User: The target is a protein-tyrosine-phosphatase from Hortaea werneckii.

Target sequence: MIREDDEPNVNLLQHFERTNDFIEEGLRGGKEGGGGVFVHCAMGKSRSATVCCAYLMWKYNLPPQEALRWVCEGRAVCSPNPGFMEQLGVWRRILDAEDHSSKEGIYRDWEANRFKGEYWEWEKKREKRAKL

Starting binder: MSESELFPSNASEMREEVVRLFREVGIDLSKEKEFPLIMISSDGDISSINGDSVEVSPEAAKRLVERLRRIGVRILDV

Advisor: All structures and binding changes here are computational predictions, not experimental observations.

User: The first trial edits binder Leu37 to Tyr and Leu68 to Gln. Leu37, on the first strand, rests against target Ile23, Val37 and Cys52; Leu68, on the second helix, meets target Phe38. How is the thermodynamic favourability of binding affected?

Advisor: It is predicted to fall sharply, and no reliable bound arrangement emerges. Tyrosine may crowd a hydrophobic site, or polar glutamine may suit the target's ring poorly. The starting design remains the running best.

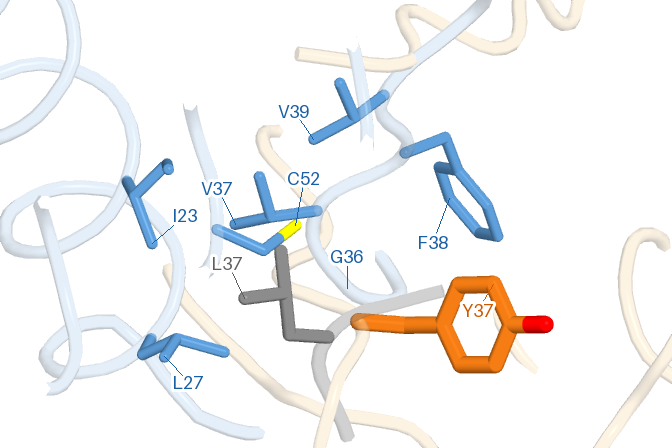
Leu37 to Tyr, overlaid on the earlier pose near target Ile23, Val37 and Cys52, with the old side chain gray, the new orange and target residues blue. Throughout, dashed lines are the polar contacts of just the one model drawn; only those that persist from model to model count as bonds in the text.

User: Next come Asp45 to Asn and Asp77 to Ser. On the second strand, Asp45 touches target Lys45 and forms a salt bridge with target Arg75; on the fourth, Asp77 hydrogen-bonds to target His40. Are these edits likely to harm binding?

Advisor: Yes, they are predicted to be harmful. Asn45 hydrogen-bonds to target Lys45 but loses the salt bridge, while Ser77 only grazes target His40. Either loss could explain the decline.

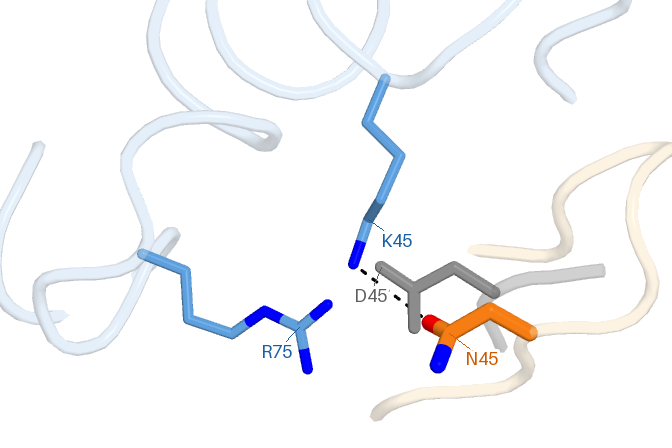
Asp45 to Asn, beside target Lys45 and Arg75.

User: Take Asp45 to Pro with Gly51 to Asn. Asp45 has that bridge to target Arg75, and Gly51, on the third strand, brushes target Glu73. In which direction does this push binding?

Advisor: Downward, in the prediction. Pro45 still touches target Lys45, Asn51 finds no lasting partner, and binder Ile49 leaves target Cys52. Losing the charge beside target Arg75 is again a plausible cause, though proline may also distort the strand.

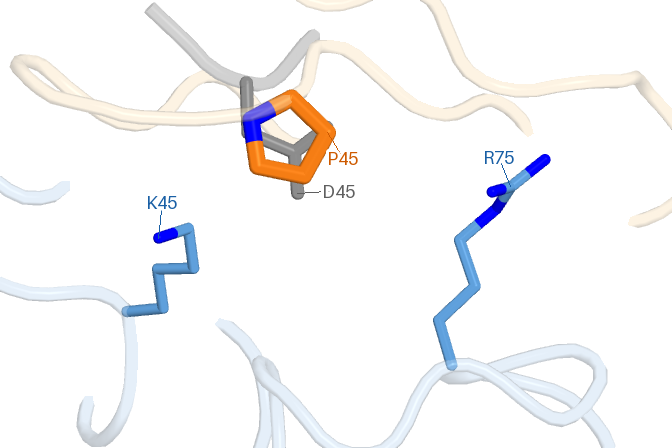
Asp45 to Pro, with target Lys45 and Arg75.

User: Now Phe35 to Pro and Asp77 to Thr. Phe35 sits in a loop against target Gly35 and Gly36, and Asp77 hydrogen-bonds to target His40. Gain, loss or no change?

Advisor: A large predicted gain, so both edits enter the running best. Pro35 settles against target Leu27 and Gly30, Thr77 keeps the hydrogen bond, and binder Ile49 and Asn50 now engage target Trp70. Proline may stiffen the loop in a useful shape, although its contribution cannot be separated from threonine's.

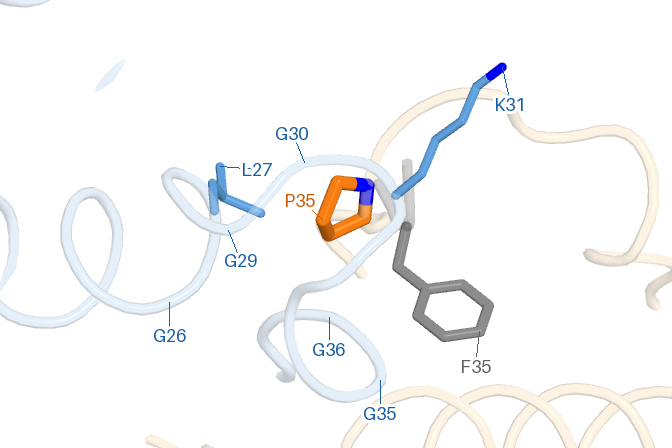
Phe35 to Pro, near target Leu27, Gly30, Gly35 and Gly36.

User: From that design, consider Ser41 to Asp and Ser47 to Gln, both on strands. Ser41 touches target Lys45, and Ser47 now just skims target Arg75. Does binding survive intact?

Advisor: No, it is predicted to weaken greatly. Asp41 touches target Lys45 without forming a salt bridge, and Gln47 hydrogen-bonds to the backbone of target Val71. The longer glutamine may fit awkwardly, but these contacts do not explain so large a drop.

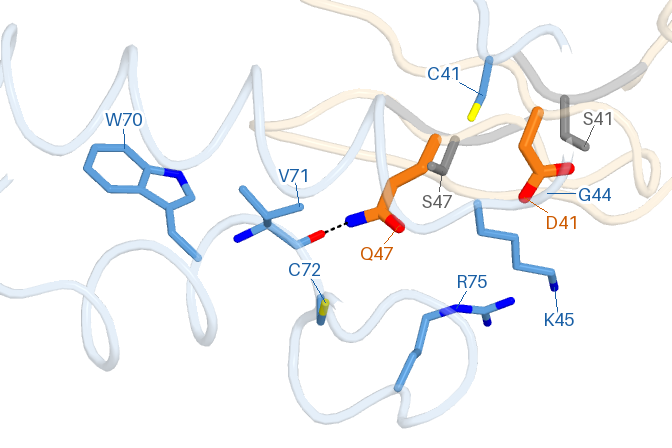
Ser41 to Asp and Ser47 to Gln, near target Lys45, Val71 and Arg75.

User: Next are Met39 to Arg and Val78 to Pro. Met39, on the first strand, nestles against target Ser48, Ala49, Cys52 and Val71. Terminal Val78 contacts target residues including Val39 and Val51, and pairs backbones with target His40. Is binding compromised relative to the running best?

Advisor: Yes, severely, in the prediction. The binder docks differently, with Arg39 forming a salt bridge to target Glu25 and Pro78 touching target Leu27. The original fit probably cannot accommodate a charge in that largely nonpolar site, or proline's missing backbone hydrogen.

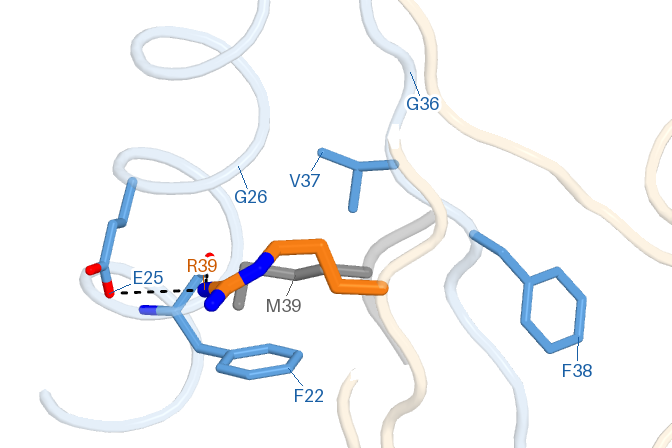
Met39 to Arg, near target Phe22, Glu25 and Gly26, with the old binder overlaid on the new pose.

User: Consider Phe22 to Tyr, Ile49 to Leu and Leu76 to Phe. The binder's helical Phe22 touches target Phe38, and loop residue Ile49 meets target Cys52, Trp70 and Val71. Leu76, on the fourth strand, lies against target Thr19 and Phe22. What happens to the favourability of binding?

Advisor: Its computed favourability drops steeply. In a different docking arrangement, Tyr22 hydrogen-bonds to target His40, Leu49 reaches target His15, and Phe76 moves beside target Ser48, Cys52 and Val71. Shape may matter as much as hydrophobicity here, though no single edit can be blamed.

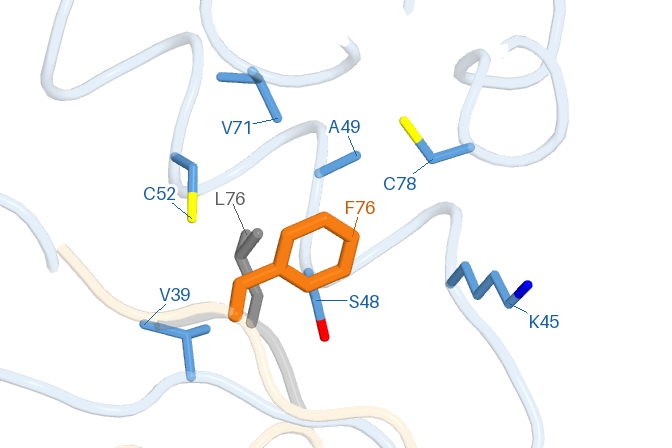
Leu76 to Phe, near target Ser48, Cys52 and Val71, with the old binder overlaid on the new pose.

User: Now Met39 to Trp, Arg74 to Trp and Thr77 to Asn. Met39 touches target Cys52 and Val71, loop residue Arg74 forms a salt bridge with target Glu25, and Thr77 hydrogen-bonds to target His40. Is this likely to be harmful?

Advisor: Yes, the expected harm is large. The binder repositions, putting Trp39 against target Phe22 and Phe38 and Trp74 against target Cys52 and Val71, while Asn77 makes only glancing contact. The bulky rings may not fit the original arrangement.

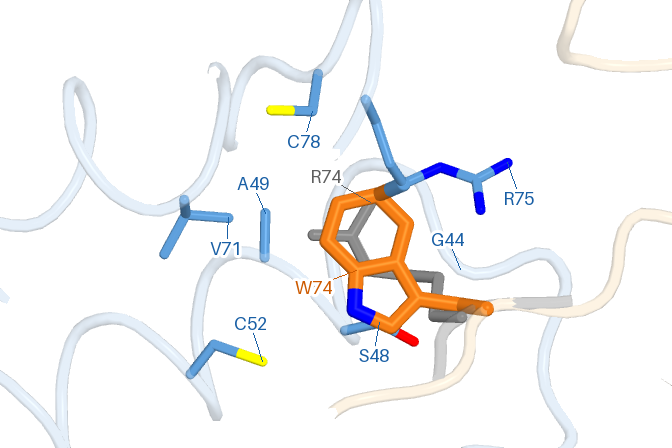
Arg74 to Trp, near target Cys52, Val71 and Arg75, with the old binder overlaid on the new pose.

User: Take Ala11 to Ile and Arg15 to Leu in the first helix, plus Lys33 to His in a loop. The original residues only brush the target loop from Lys31 to Gly35. Which way does binding move?

Advisor: Far downward, as modelled. Leu15 still grazes that loop, while Ile11 and His33 have no persistent contact. Binder Val18 loses target Gly35, and binder Asn50 loses its hydrogen bond to target Trp70. The edited residues' contacts explain little, so the effect may be indirect.

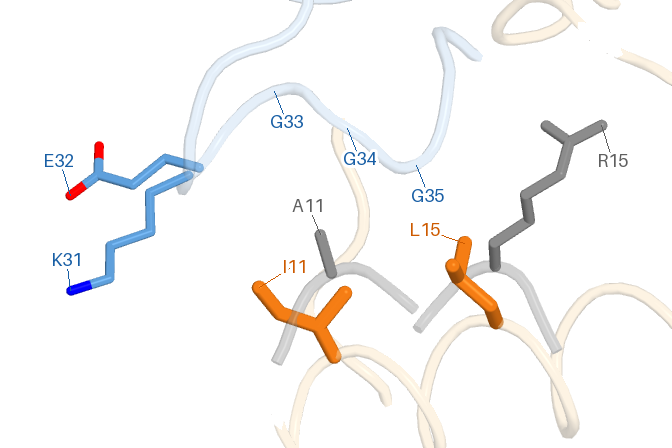
Ala11 to Ile and Arg15 to Leu, beside target Lys31 through Gly35.

User: Next come Ile40 to Thr, Asn50 to Arg and Leu76 to Phe. Ile40, on the first strand, covers target Phe38; loop residue Asn50 hydrogen-bonds to target Trp70; Leu76 touches target Thr19 and Phe22. Gain, loss or no change?

Advisor: A large predicted loss. The binder shifts: Thr40 keeps its backbone bonds and hydrogen-bonds to target His40 but leaves target Phe38, Arg50 disengages, and Phe76 additionally reaches target Arg18. Lost contact with the target's rings, or crowding by Phe76, could be responsible.

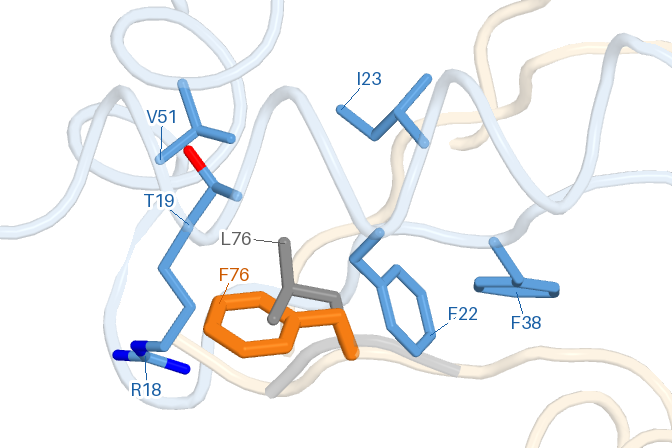
Leu76 to Phe, near target Arg18, Thr19 and Phe22.

User: Consider Lys33 to Ile, Ile40 to Lys and Gly51 to Ala. Lys33 skims target Lys31, and Gly51 has no regular partner. Ile40 touches target Phe38 and pairs backbones with target Val39 and Cys41. Does binding come through intact?

Advisor: No, predicted binding is much weaker, with no dependable placement of the binder. Putting charged lysine against target Phe38 is a plausible cause, though the other edits may contribute.

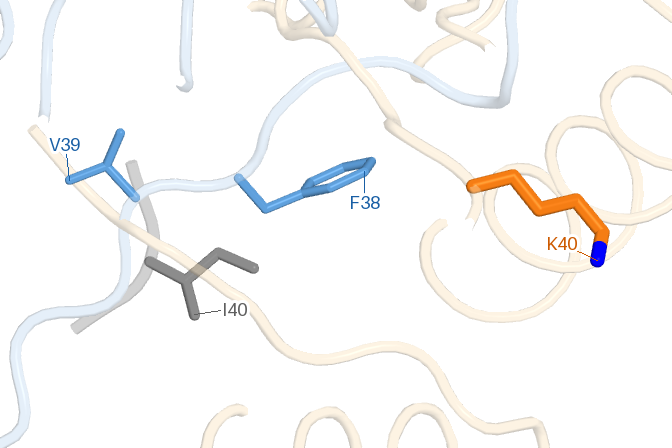
Ile40 to Lys, overlaid on the earlier pose beside target Phe38 and Val39.

User: Now Pro35 to Ala, Ile38 to Leu and Leu68 to Gln. Pro35 meets target Leu27 and Gly30, while first-strand Ile38 and helical Leu68 both contact target Phe38. Does this compromise binding against the running best?

Advisor: Yes, heavily, according to the prediction, which yields no trustworthy complex. Gln68 also appears in the first trial, suggesting that this position needs a nonpolar side chain, but neither trial isolates it.

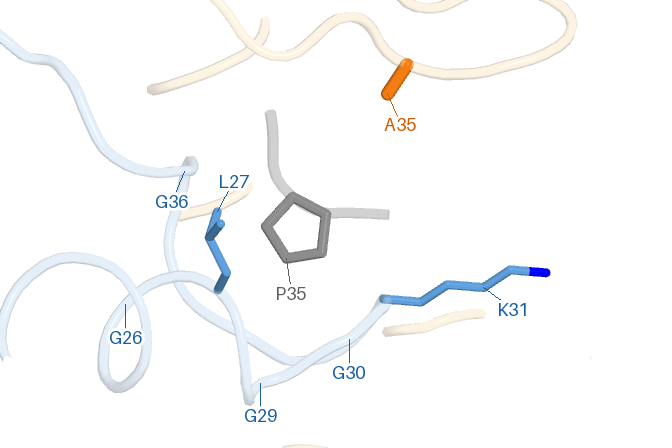
Pro35 to Ala, overlaid on the earlier pose near target Leu27 and Gly30.

User: Take Ile38 to Val, Ser41 to Asp and Thr77 to Asp. Ile38 touches target Phe38 and pairs backbones with target Val37 and Val39. Ser41 meets target Lys45, and Thr77 hydrogen-bonds to target His40. How is thermodynamic favourability affected?

Advisor: It is predicted to go up, and all three edits join the running best. Val38 and Asp77 preserve the earlier contacts, while Asp41 adds a hydrogen bond to target Ser48 and a salt bridge to target Arg75. Better charge pairing may help. However, Asp41 lacks that bridge in the earlier variant with Gln47, so its value probably depends on its neighbours.

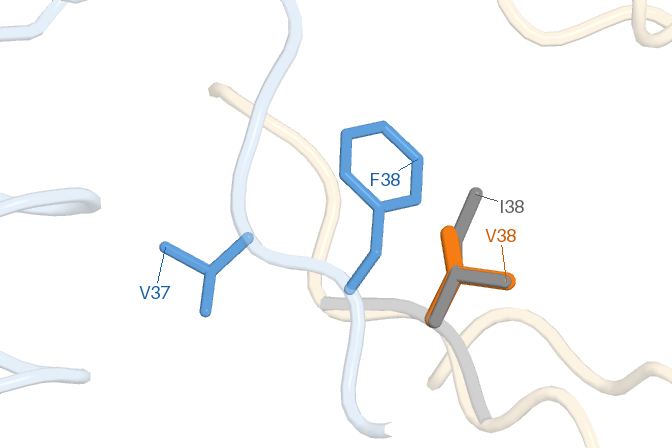
Ile38 to Val, beside target Val37 and Phe38.

User: From there, consider Ala11 to Ile, Pro36 to Leu and Ser42 to Ala. Ala11 touches target Glu32. In the binder's loops, Pro36 lies on target Gly35 and Gly36, and Ser42 hydrogen-bonds to the backbone of target Ala42 and Gly44. Is harm likely?

Advisor: Yes, binding is expected to weaken. Ile11 keeps its contact, and Leu36 trades packing for a backbone bond to target Gly35. Ala42 still pairs with target Cys41 but lacks the hydroxyl that bonded to the target loop, which may account for the loss.

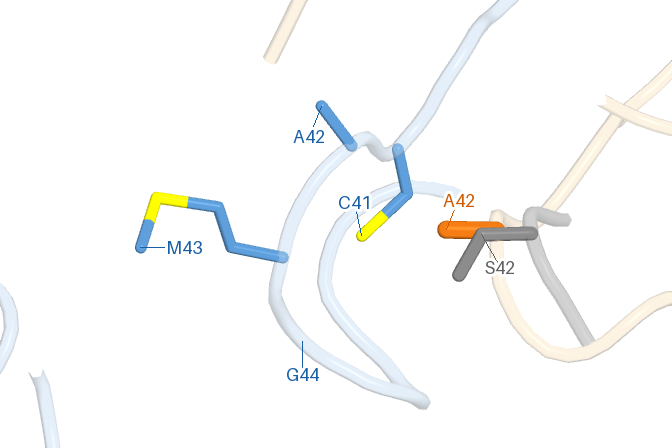
Ser42 to Ala, beside target Cys41, Ala42, Met43 and Gly44.

User: Next are Leu37 to Val, Asp41 to Tyr and Arg74 to Glu. Leu37 contacts target Ile23, Leu27, Val37 and Cys52. Asp41 and Arg74 form salt bridges with target Arg75 and Glu25, respectively. In which direction is binding pushed?

Advisor: Strongly downward, as computed. Val37 reaches only target Leu27, Tyr41 lies against target Lys45 and Ser48, and Glu74 touches only target Phe22. Both salt bridges disappear, so poorer charge matching and an underfilled hydrophobic site are each plausible causes.

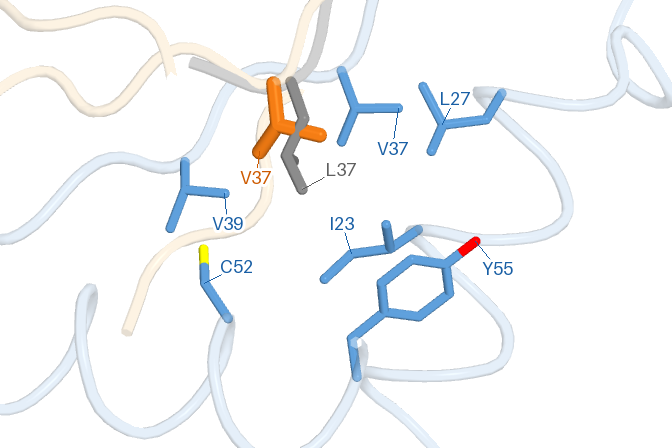
Leu37 to Val, near target Ile23, Leu27, Val37 and Cys52.

User: Now Ser47 to Leu and Asn50 to Ser. Ser47 hydrogen-bonds to target Arg75, and Asn50 to target Trp70. Is that a gain, a loss or no change?

Advisor: A predicted loss. Leu47 rests against target Val71 and Arg75 without the hydrogen bond, and Ser50 makes no sustained contact. The added nonpolar contact apparently does not make up for the missing polar ones.

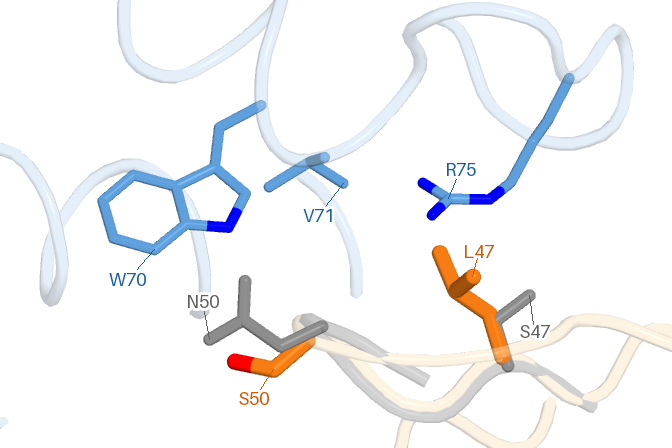
Ser47 to Leu and Asn50 to Ser, near target Trp70, Val71 and Arg75.

User: Take Val38 to Asn, Ile75 to Val and Val78 to Asp. Val38 touches target Phe38, fourth-strand Ile75 grazes target Phe22, Phe38 and His40, and Val78 tucks against target Val39 and Val51. Does binding survive intact?

Advisor: No, it weakens greatly in the prediction, and no convincing bound arrangement remains. Polar Asn38 and charged Asp78 would face largely nonpolar surfaces, where shedding their water is probably costly.

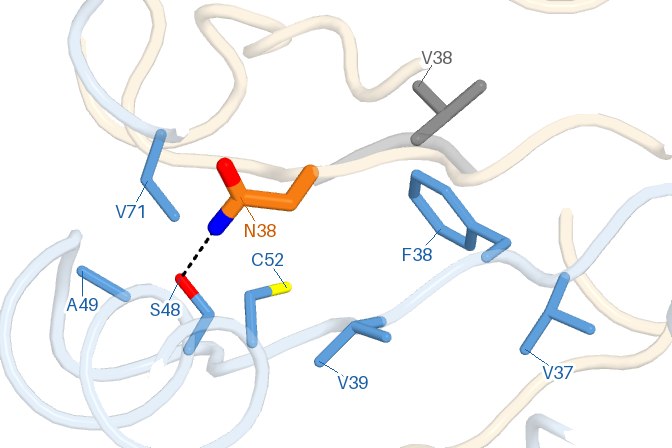
Val38 to Asn, with target Val37, Phe38 and Val39.

User: Consider Arg74 to Val, Asp77 to Leu and Val78 to Ile. Arg74 bonds to target Glu25 and the backbone of target Phe22, Asp77 hydrogen-bonds to target His40, and Val78 meets target Val39 and Val51. Is binding compromised relative to the running best?

Advisor: Yes, by a wide predicted margin. Ile78 retains valine's contacts, but Val74 and Leu77 touch the target without those polar bonds. Binder Asp41 also loses its bridge to target Arg75. These missing interactions are the likeliest explanation.

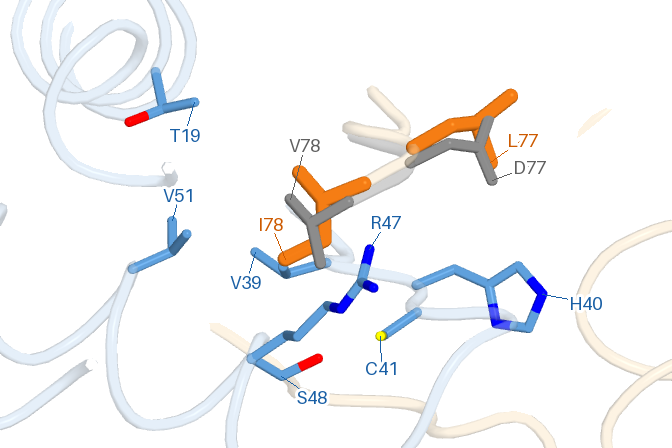
Val78 to Ile and Asp77 to Leu, near target Val39, His40 and Val51.

User: Next come Pro35 to Ala, Leu37 to Met and Ile75 to Glu. Pro35 touches target Leu27 and Gly30, Leu37 fills the site by target Ile23 and Cys52, and Ile75 skims target Phe38 and His40. What happens to the favourability of binding?

Advisor: It is predicted to fall sharply. Met37 additionally reaches target Tyr55 and Glu75 hydrogen-bonds to target His40, but Ala35 loses target Gly30, and binder Val18 and Phe22 leave target Phe38. A looser loop, or a charge disturbing that hydrophobic cluster, may outweigh the new contacts.

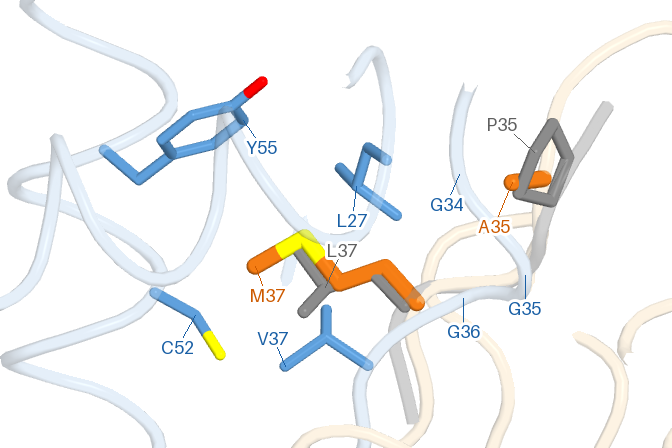
Leu37 to Met and Pro35 to Ala, near target Leu27, Cys52 and Tyr55.

User: Which design is best overall?

Advisor: The design from the thirteenth trial, predicted to bind far better than the start. It carries Phe35 to Pro, Ile38 to Val and Ser41 to Asp, with position 77 back at its original Asp.

Final binder: MSESELFPSNASEMREEVVRLFREVGIDLSKEKEPPLVMIDSDGDISSINGDSVEVSPEAAKRLVERLRRIGVRILDV

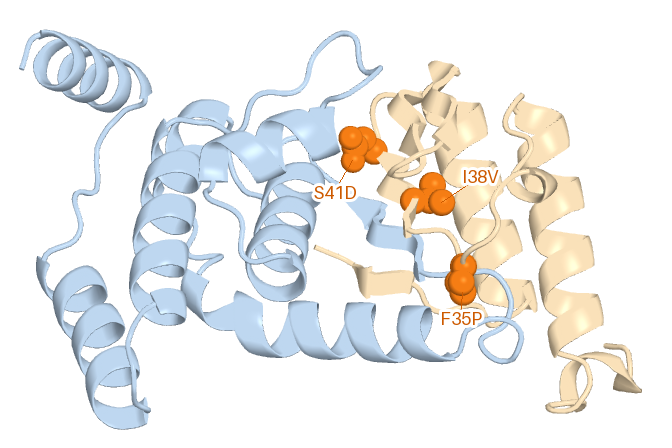
The final complex, with the target pale blue, the binder pale orange and side chains that differ from the start as orange spheres.

User: What does this target want from a binder?

Advisor: The predictions favor binder strands that pair backbones with target Val37 through Cys41, supported by well-sized nonpolar side chains. Binder Leu37, Met39, Leu76 and Val78 fit against the target's helices, while binder Val18, Phe22, Val38, Ile40 and Leu68 surround target Phe38. Proline suits binder position 35, beside target Leu27.

Around that core, they favor acids at binder positions 41, 43 and 45 facing target Lys45 and Arg75, and binder Arg74 facing target Glu25. Binder Ser42, Ser47 and Asn50 supply hydrogen bonds, and either Asp or Thr at binder position 77 bonds to target His40.

Because the edits come in groups, lessons about single positions remain inferences. Still, the predictions argue against polar or bulky aromatic replacements in the nonpolar core, against removing salt bridges, and against exchanging well-placed hydrogen bonds for extra hydrophobic surface.